Side-chain requirements of a minibinder against dihydroneopterin aldolase

The target is dihydroneopterin aldolase from Pseudomonadota: MVEYTILLEGLEVTIGLGIHDHERATPQRVAVSVWLTCAYDAVPADLIEAVVDYDYLRAGIRALAATRHIELQETLCEEVARLALAADPRVRSVKVRSMKLDVYPDARVGCEVERMRD

The starting design is a minibinder of 92 residues: GKKKLSGTVLVEPLGKKYIVTVLIFDENGRVDAMPHIKIRKSAMPKEEIERTAEEKVKEIVEEGEVSEEELLEKFSEILSKDPNVSIKVYVN

In silico complex, binder last:
């Protein structure tokens, strides 16, 4: 077994996120990062078909952000983790971090989850 | 039991292709399936892709069930327009 980490770092989306009235009224910038621990039986061949495809993950996160208001950052992270684990059986585990970019001028606040394949 | 589903479609450019992302939500708002299709821009206009995918989503929602085989069948029209089209379907 050979492991690789696939990284989608800092994907910026504009999303309705949060429970406060101003958050419900105006979408905010959120940076989503995803770390996929991928397990292969052997070193993959030098072919795009031999590795996990992160295009679907980026597209899925953007589609989720465009669809509906999400109440909690924890919910956003859980849904992104579910998408990542469902996408390819070689994804053994995933870490997701979401960061609200517009709350403070000098800091970012967020949520991080790690989920493993059962 | 038969699920109460909802769905949405997003079509975006990706180089020489469009990437079509379909989200199917269960009654709790969780993603139940995500068909993901890459199709050449030369094979099909964006507006036609959107219309076709939305029609298939409506059918899926009305039927209330998803499986990889059913999703591949539903999107076969899009798949047939580009000999190099790819689809990746995630269920559950």
């Amino acid at each position: 077994m050979v492991e690789y980490t696939i990284l989608l770092e800092g994907l910026e989306v504009t999303i309705g996120l949060g429970i406060h009235d101003h958050e419900r009224a105006t979408p905010q910038r959120v940076a989503v990062s995803v770390w996929l621990t991928c397990a292969y039986d052997a070193v993959p061949a030098d072919l795009i078909e031999a590795v996990v495809d992160y295009d679907y993950l980026r597209a899925g996160i953007r589609a989720l952000a465009a669809t509906r208001h999400i109440e909690l950052q924890e919910t956003l992270c859980e849904e992104v983790a579910r998408l990542a684990l469902a996408a390819d059986p070689r994804v053994r585990s995933v870490k997701v971090r979401s960061m609200k970019l517009d709350v403070y001028p000098d800091a970012r606040v967020g949520c991080e989850v790690e989920r493993m394949r059962d | 039991g038969k699920k109460k589903l909802s769905g949405t479609v997003l079509v975006e450019p990706l180089g020489k292709k469009y990437i079509v992302t379909v989200l199917i939500f269960d009654e709790n708002g969780r993603v139940d399936a995500m068909p993901h299709i890459k199709i050449r821009k030369s094979a099909m206009p964006k507006e036609e892709i959107e219309r076709t995918a939305e029609e298939k989503v409506k059918e899926i929602v009305e039927e209330g069930e998803v499986s990889e085989e059913e999703l591949l069948e539903k999107f076969s029209e899009i798949l047939s327009k580009d000999p190099n089209v790819s689809i990746k379907v995630y269920v559950n």

The binder lays a four-stranded sheet across a helical face of the target. Target residues Y56, A59, G60, A63, L64, L83, A86 and A87 form a largely nonpolar surface, bordered by the acids D53, D55 and E79 and the arginines R62, R68 and R82. All structures and binding outcomes described here are computed rather than measured. Each step makes one edit to the parent sequence, meaning the best design up to that point.

The first step is Y90W, on the binder's fourth strand, where tyrosine rests against target Y56, A86 and A87. The edit is expected to help and enters the parent sequence. Tryptophan keeps A86 and exchanges the other contacts for L83, suggesting that its broader ring suits this nonpolar patch.

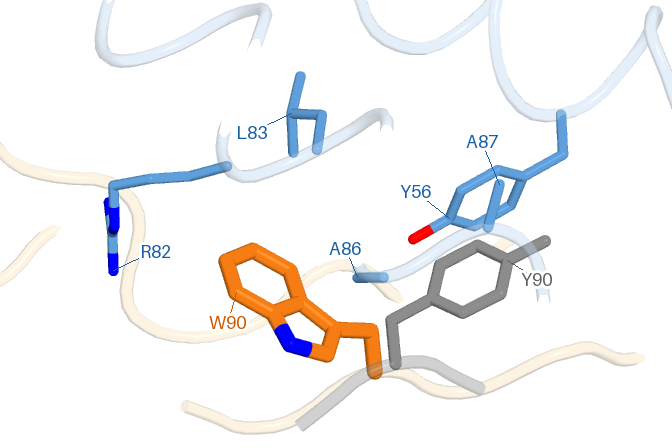
Y90W beside target Y56, L83, A86 and A87, with the old side chain gray, the new one orange and target residues blue. The close-ups each come from a single predicted structure, whose polar contacts are dashed; the text counts only contacts that most of the models share.

On the second strand, I19K replaces an isoleucine that only grazes target A59. This is expected to hurt badly, so isoleucine stays. The lysine forms a salt bridge with target D55 but lies near the like charge of R58, while binder K38 loses its own bridge to D55. Repulsion and competition for the acid probably outweigh the new pairing.

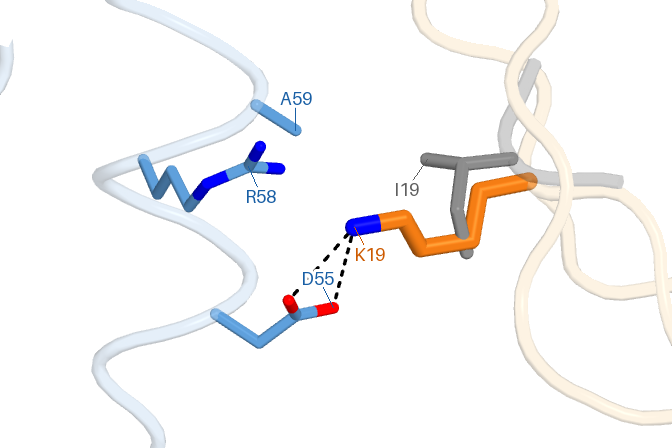
I19K with target D55, R58 and A59.

V31I enlarges a binder loop residue that makes backbone hydrogen bonds to target E79 and R82. Little change is predicted, and the parent sequence keeps valine. Isoleucine preserves those bonds and reaches target L64 and L83, but the added nonpolar contact apparently brings no net benefit.

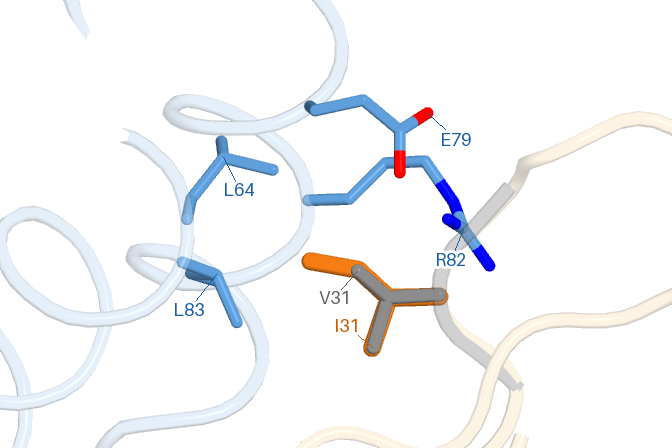
V31I with target L64, E79, R82 and L83.

H36G removes a third-strand side chain that lies against target Y56. The edit is expected to help greatly and is carried forward. Glycine hardly meets Y56, but binder I19 now settles against target D55, Y56 and A59. The histidine may have been holding the neighbouring strand away from the helix.

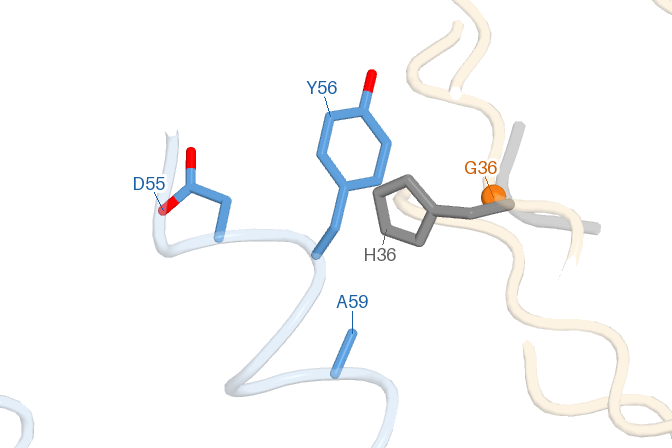
H36G with target D55, Y56 and A59.

Further along that strand, K38Y replaces a lysine that forms salt bridges with target D53 and D55 and leans on Y56. It is expected to hurt severely and is dropped. The variant cannot be placed on the target with confidence, so its contacts are unknown, though losing the positive charge beside these acids is a plausible cause.

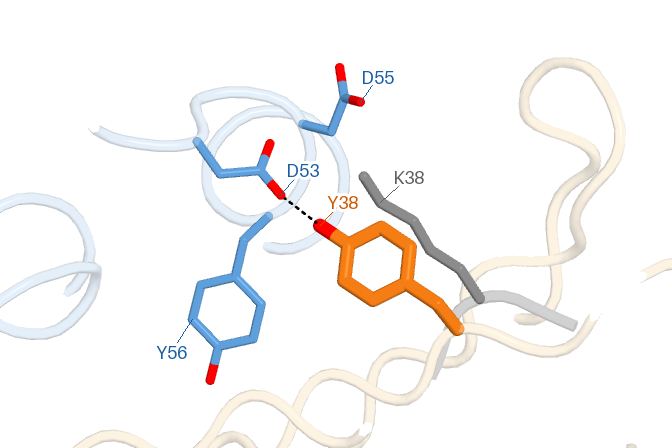
K38Y with target D53, D55 and Y56.

L14H alters a first-strand leucine in contact with target D55. The prediction is that it hurts a great deal, and leucine is retained. Histidine still touches D55 and even adds a hydrogen bond to it, so the contacts do not explain the loss.

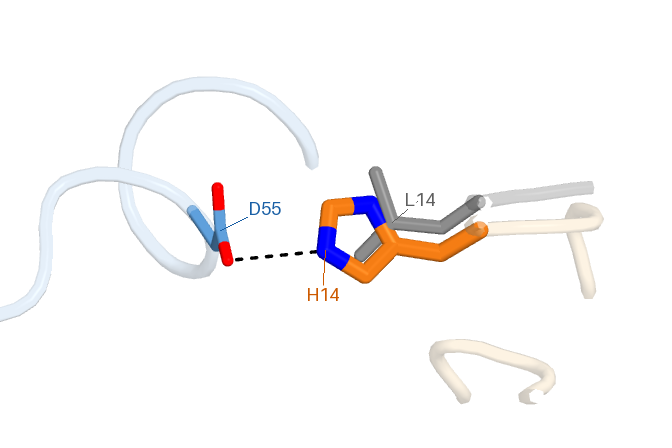
L14H with target D55.

The next step, L23N, changes a second-strand leucine seated on target A63 and L64. A large loss in predicted binding rules it out. Asparagine only skims target G60, A63, L64 and T67, and is probably too polar and too small to cover this surface.

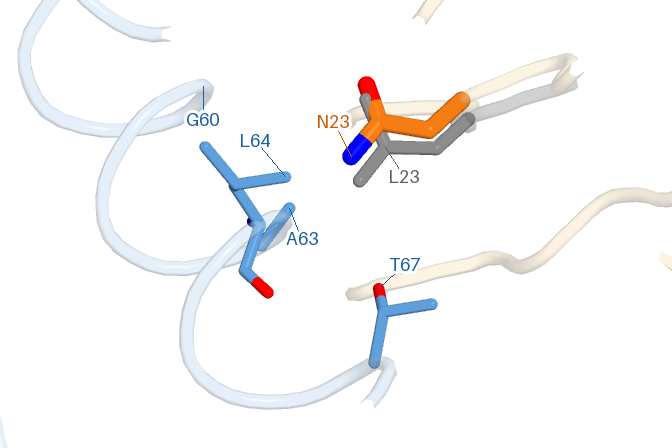
L23N with target G60, A63, L64 and T67.

In the first strand, T8N replaces a threonine that sits against target T67. The edit is expected to be neutral and is not adopted. Asparagine makes a hydrogen bond to T67 instead, which seems a roughly even trade for the packing.

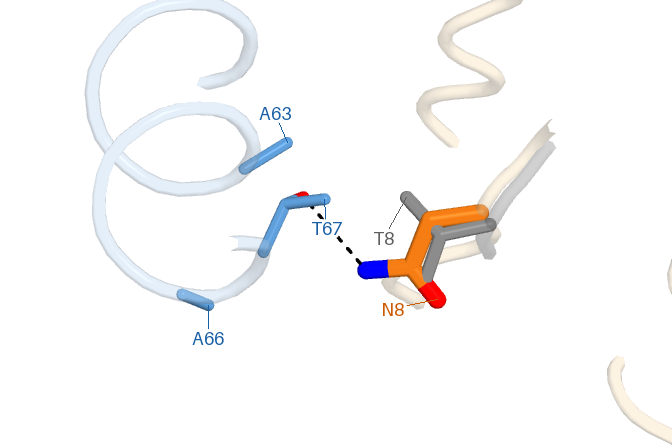
T8N with target A63, A66 and T67.

V31N returns to the loop valine, which in the current parent sequence touches target L83 besides making backbone hydrogen bonds to E79 and R82. Valine stays, as the edit is expected to hurt. Asparagine keeps only the bond to R82, and binder R30 loses a salt bridge with target E79. A branched nonpolar residue, whether valine or isoleucine, may position this loop better.

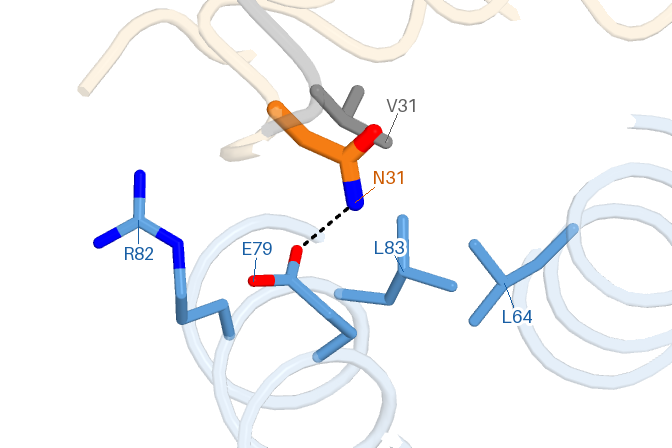
V31N with target L64, E79, R82 and L83.

P35L changes a third-strand proline that has no lasting contact with the target. It is expected to help, and joins the parent sequence. Leucine makes no stable contact either, while binder V31 loses its contact with target L83 and binder K88 its salt bridge with target D88. The contacts therefore do not explain the gain, but replacing proline restores a backbone NH and may make the strand more regular.

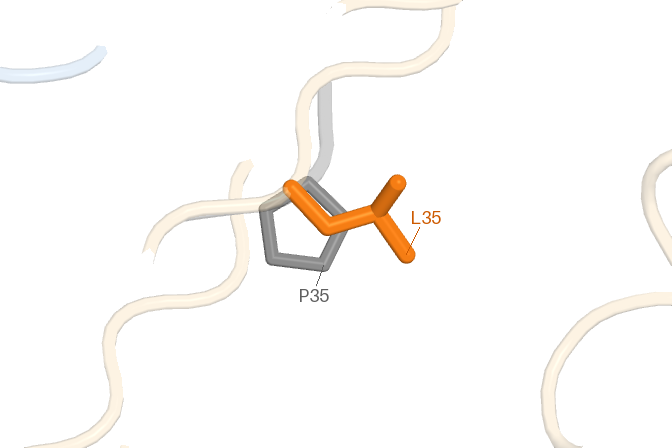
P35L, with no target residue near enough to be drawn.

E12M replaces a first-strand glutamate that lies along target R62 and forms a salt bridge with it. Predicted binding is about the same, leaving the parent sequence unchanged. Methionine rests against target A59 and R62, and this packing may compensate for the lost charge pair.

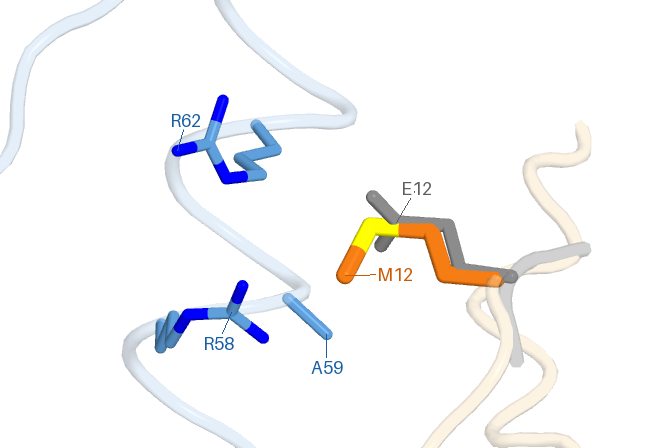
E12M with target R58, A59 and R62.

On the fourth strand, I87M alters a residue that makes a backbone hydrogen bond to target Y56. It is expected neither to help nor to hurt, and is set aside. The bond persists, as suits an interaction made by the main chain, and a new hydrogen bond from binder S86 to Y56 brings no evident advantage.

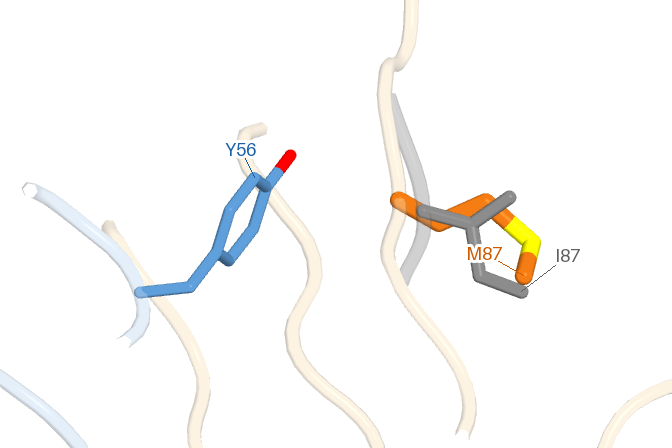
I87M with target Y56.

E12D shortens the binder glutamate that both touches and pairs with target R62. No appreciable effect is expected, so glutamate remains. Aspartate keeps the salt bridge without the packing. Together with E12M, this suggests that either kind of contact is adequate here.

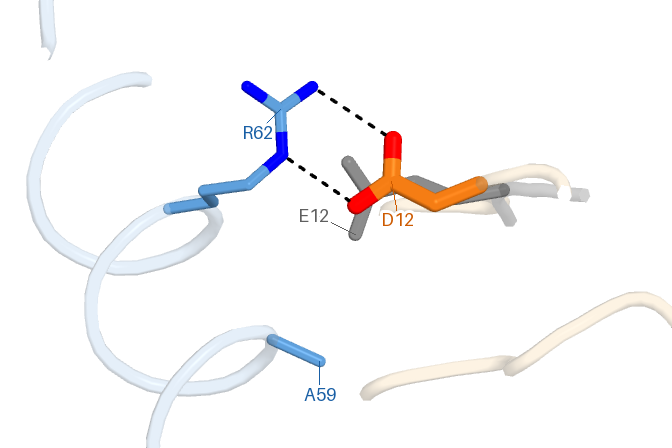
E12D with target A59 and R62.

T21V swaps a hydroxyl for a methyl group on the second strand, where threonine meets target A59 and A63. The variant is predicted to be level with the parent sequence and is not taken forward. Valine retains only A59, but its similar size and branching probably let it fill much the same space.

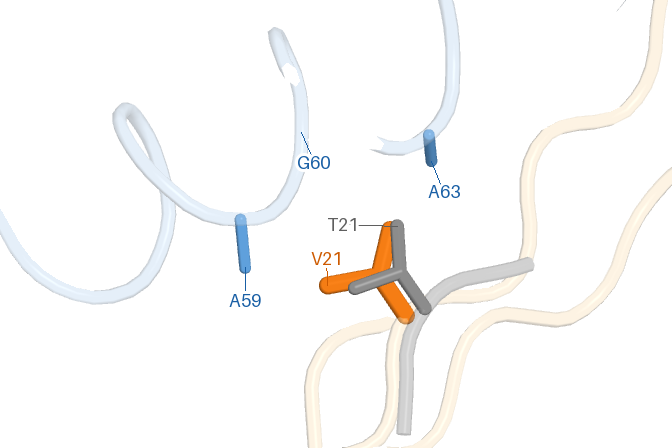
T21V with target A59, G60 and A63.

L23W puts an aromatic ring in place of the binder leucine on target A63 and L64. This edit is expected to hurt considerably, and leucine is kept. Tryptophan contacts target G60, A63 and L83 but leaves L64. Binder R30 loses its salt bridge with target E79, and binder K88 trades a hydrogen bond to the backbone of target A87 for a bridge to D88. The extra bulk probably shifts how the sheet sits.

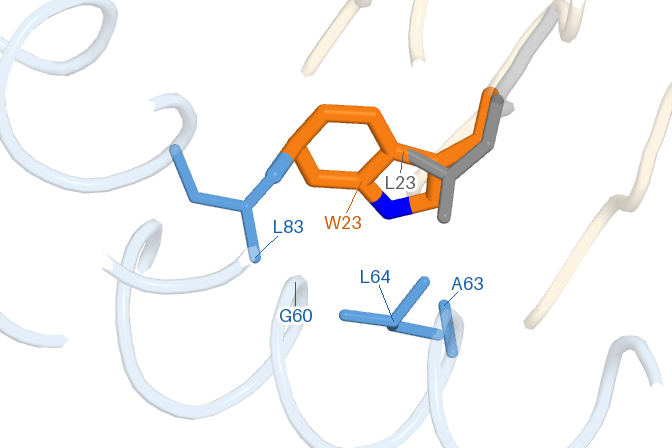
L23W with target G60, A63, L64 and L83.

I87V trims the fourth-strand isoleucine whose backbone bonds to target Y56. The expected effect is negligible, and isoleucine stays. Valine only brushes Y56 and the hydrogen bond is gone, which suggests that this bond contributes little.

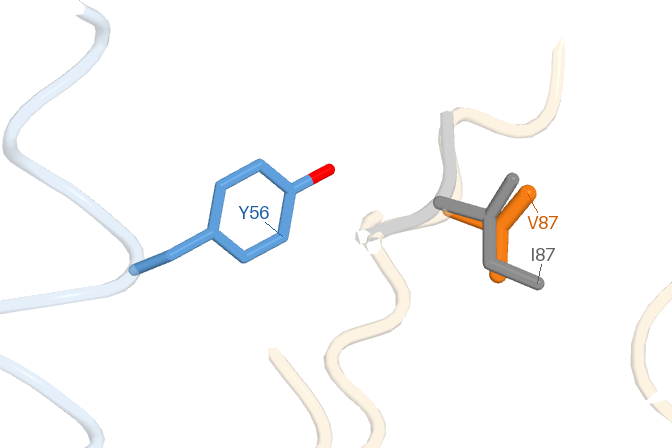
I87V with target Y56.

The best design overall carries Y90W, H36G and P35L, and is predicted to bind far better than the start, with a confidently modelled interface: GKKKLSGTVLVEPLGKKYIVTVLIFDENGRVDAMLGIKIRKSAMPKEEIERTAEEKVKEIVEEGEVSEEELLEKFSEILSKDPNVSIKVWVN

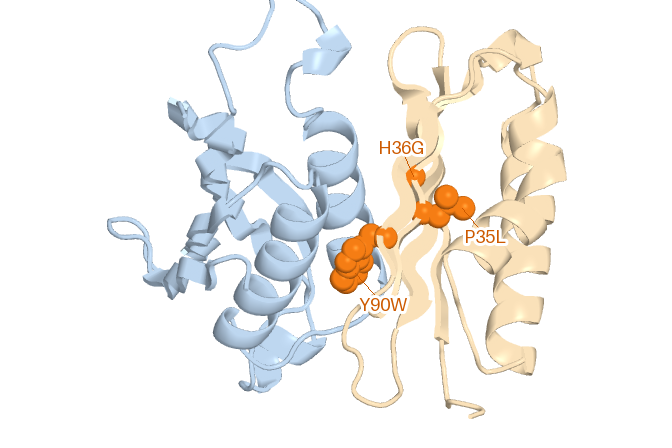
The final complex, with the target pale blue, the binder pale orange and the edits Y90W, H36G and P35L as orange spheres.

Against this target, the predictions favour a sheet that lies close to the helices and covers their small nonpolar residues with medium-sized aliphatic side chains. Binder L23 on target A63 and L64 is the clearest case, since both a smaller polar residue and a larger aromatic one are expected to hurt greatly. Binder I19 serves a similar role beside target Y56 and A59, and tryptophan is preferred to tyrosine at binder position 90, near target A86. In the third strand, glycine is favoured over histidine at 36 and leucine over proline at 35, perhaps for close approach and a regular backbone.

Around this centre, the predictions favour binder K38 facing target D53 and D55, binder L14 beside D55, and valine or isoleucine at binder position 31, where the loop bonds to target E79 and R82. Binder positions 8, 12, 21 and 87 tolerate the alternatives tried. The changes to avoid are tyrosine in place of the charged K38, excess bulk at 23, and polar or charged replacements at 14, 19, 23 and 31, even where they offer a new hydrogen bond or salt bridge.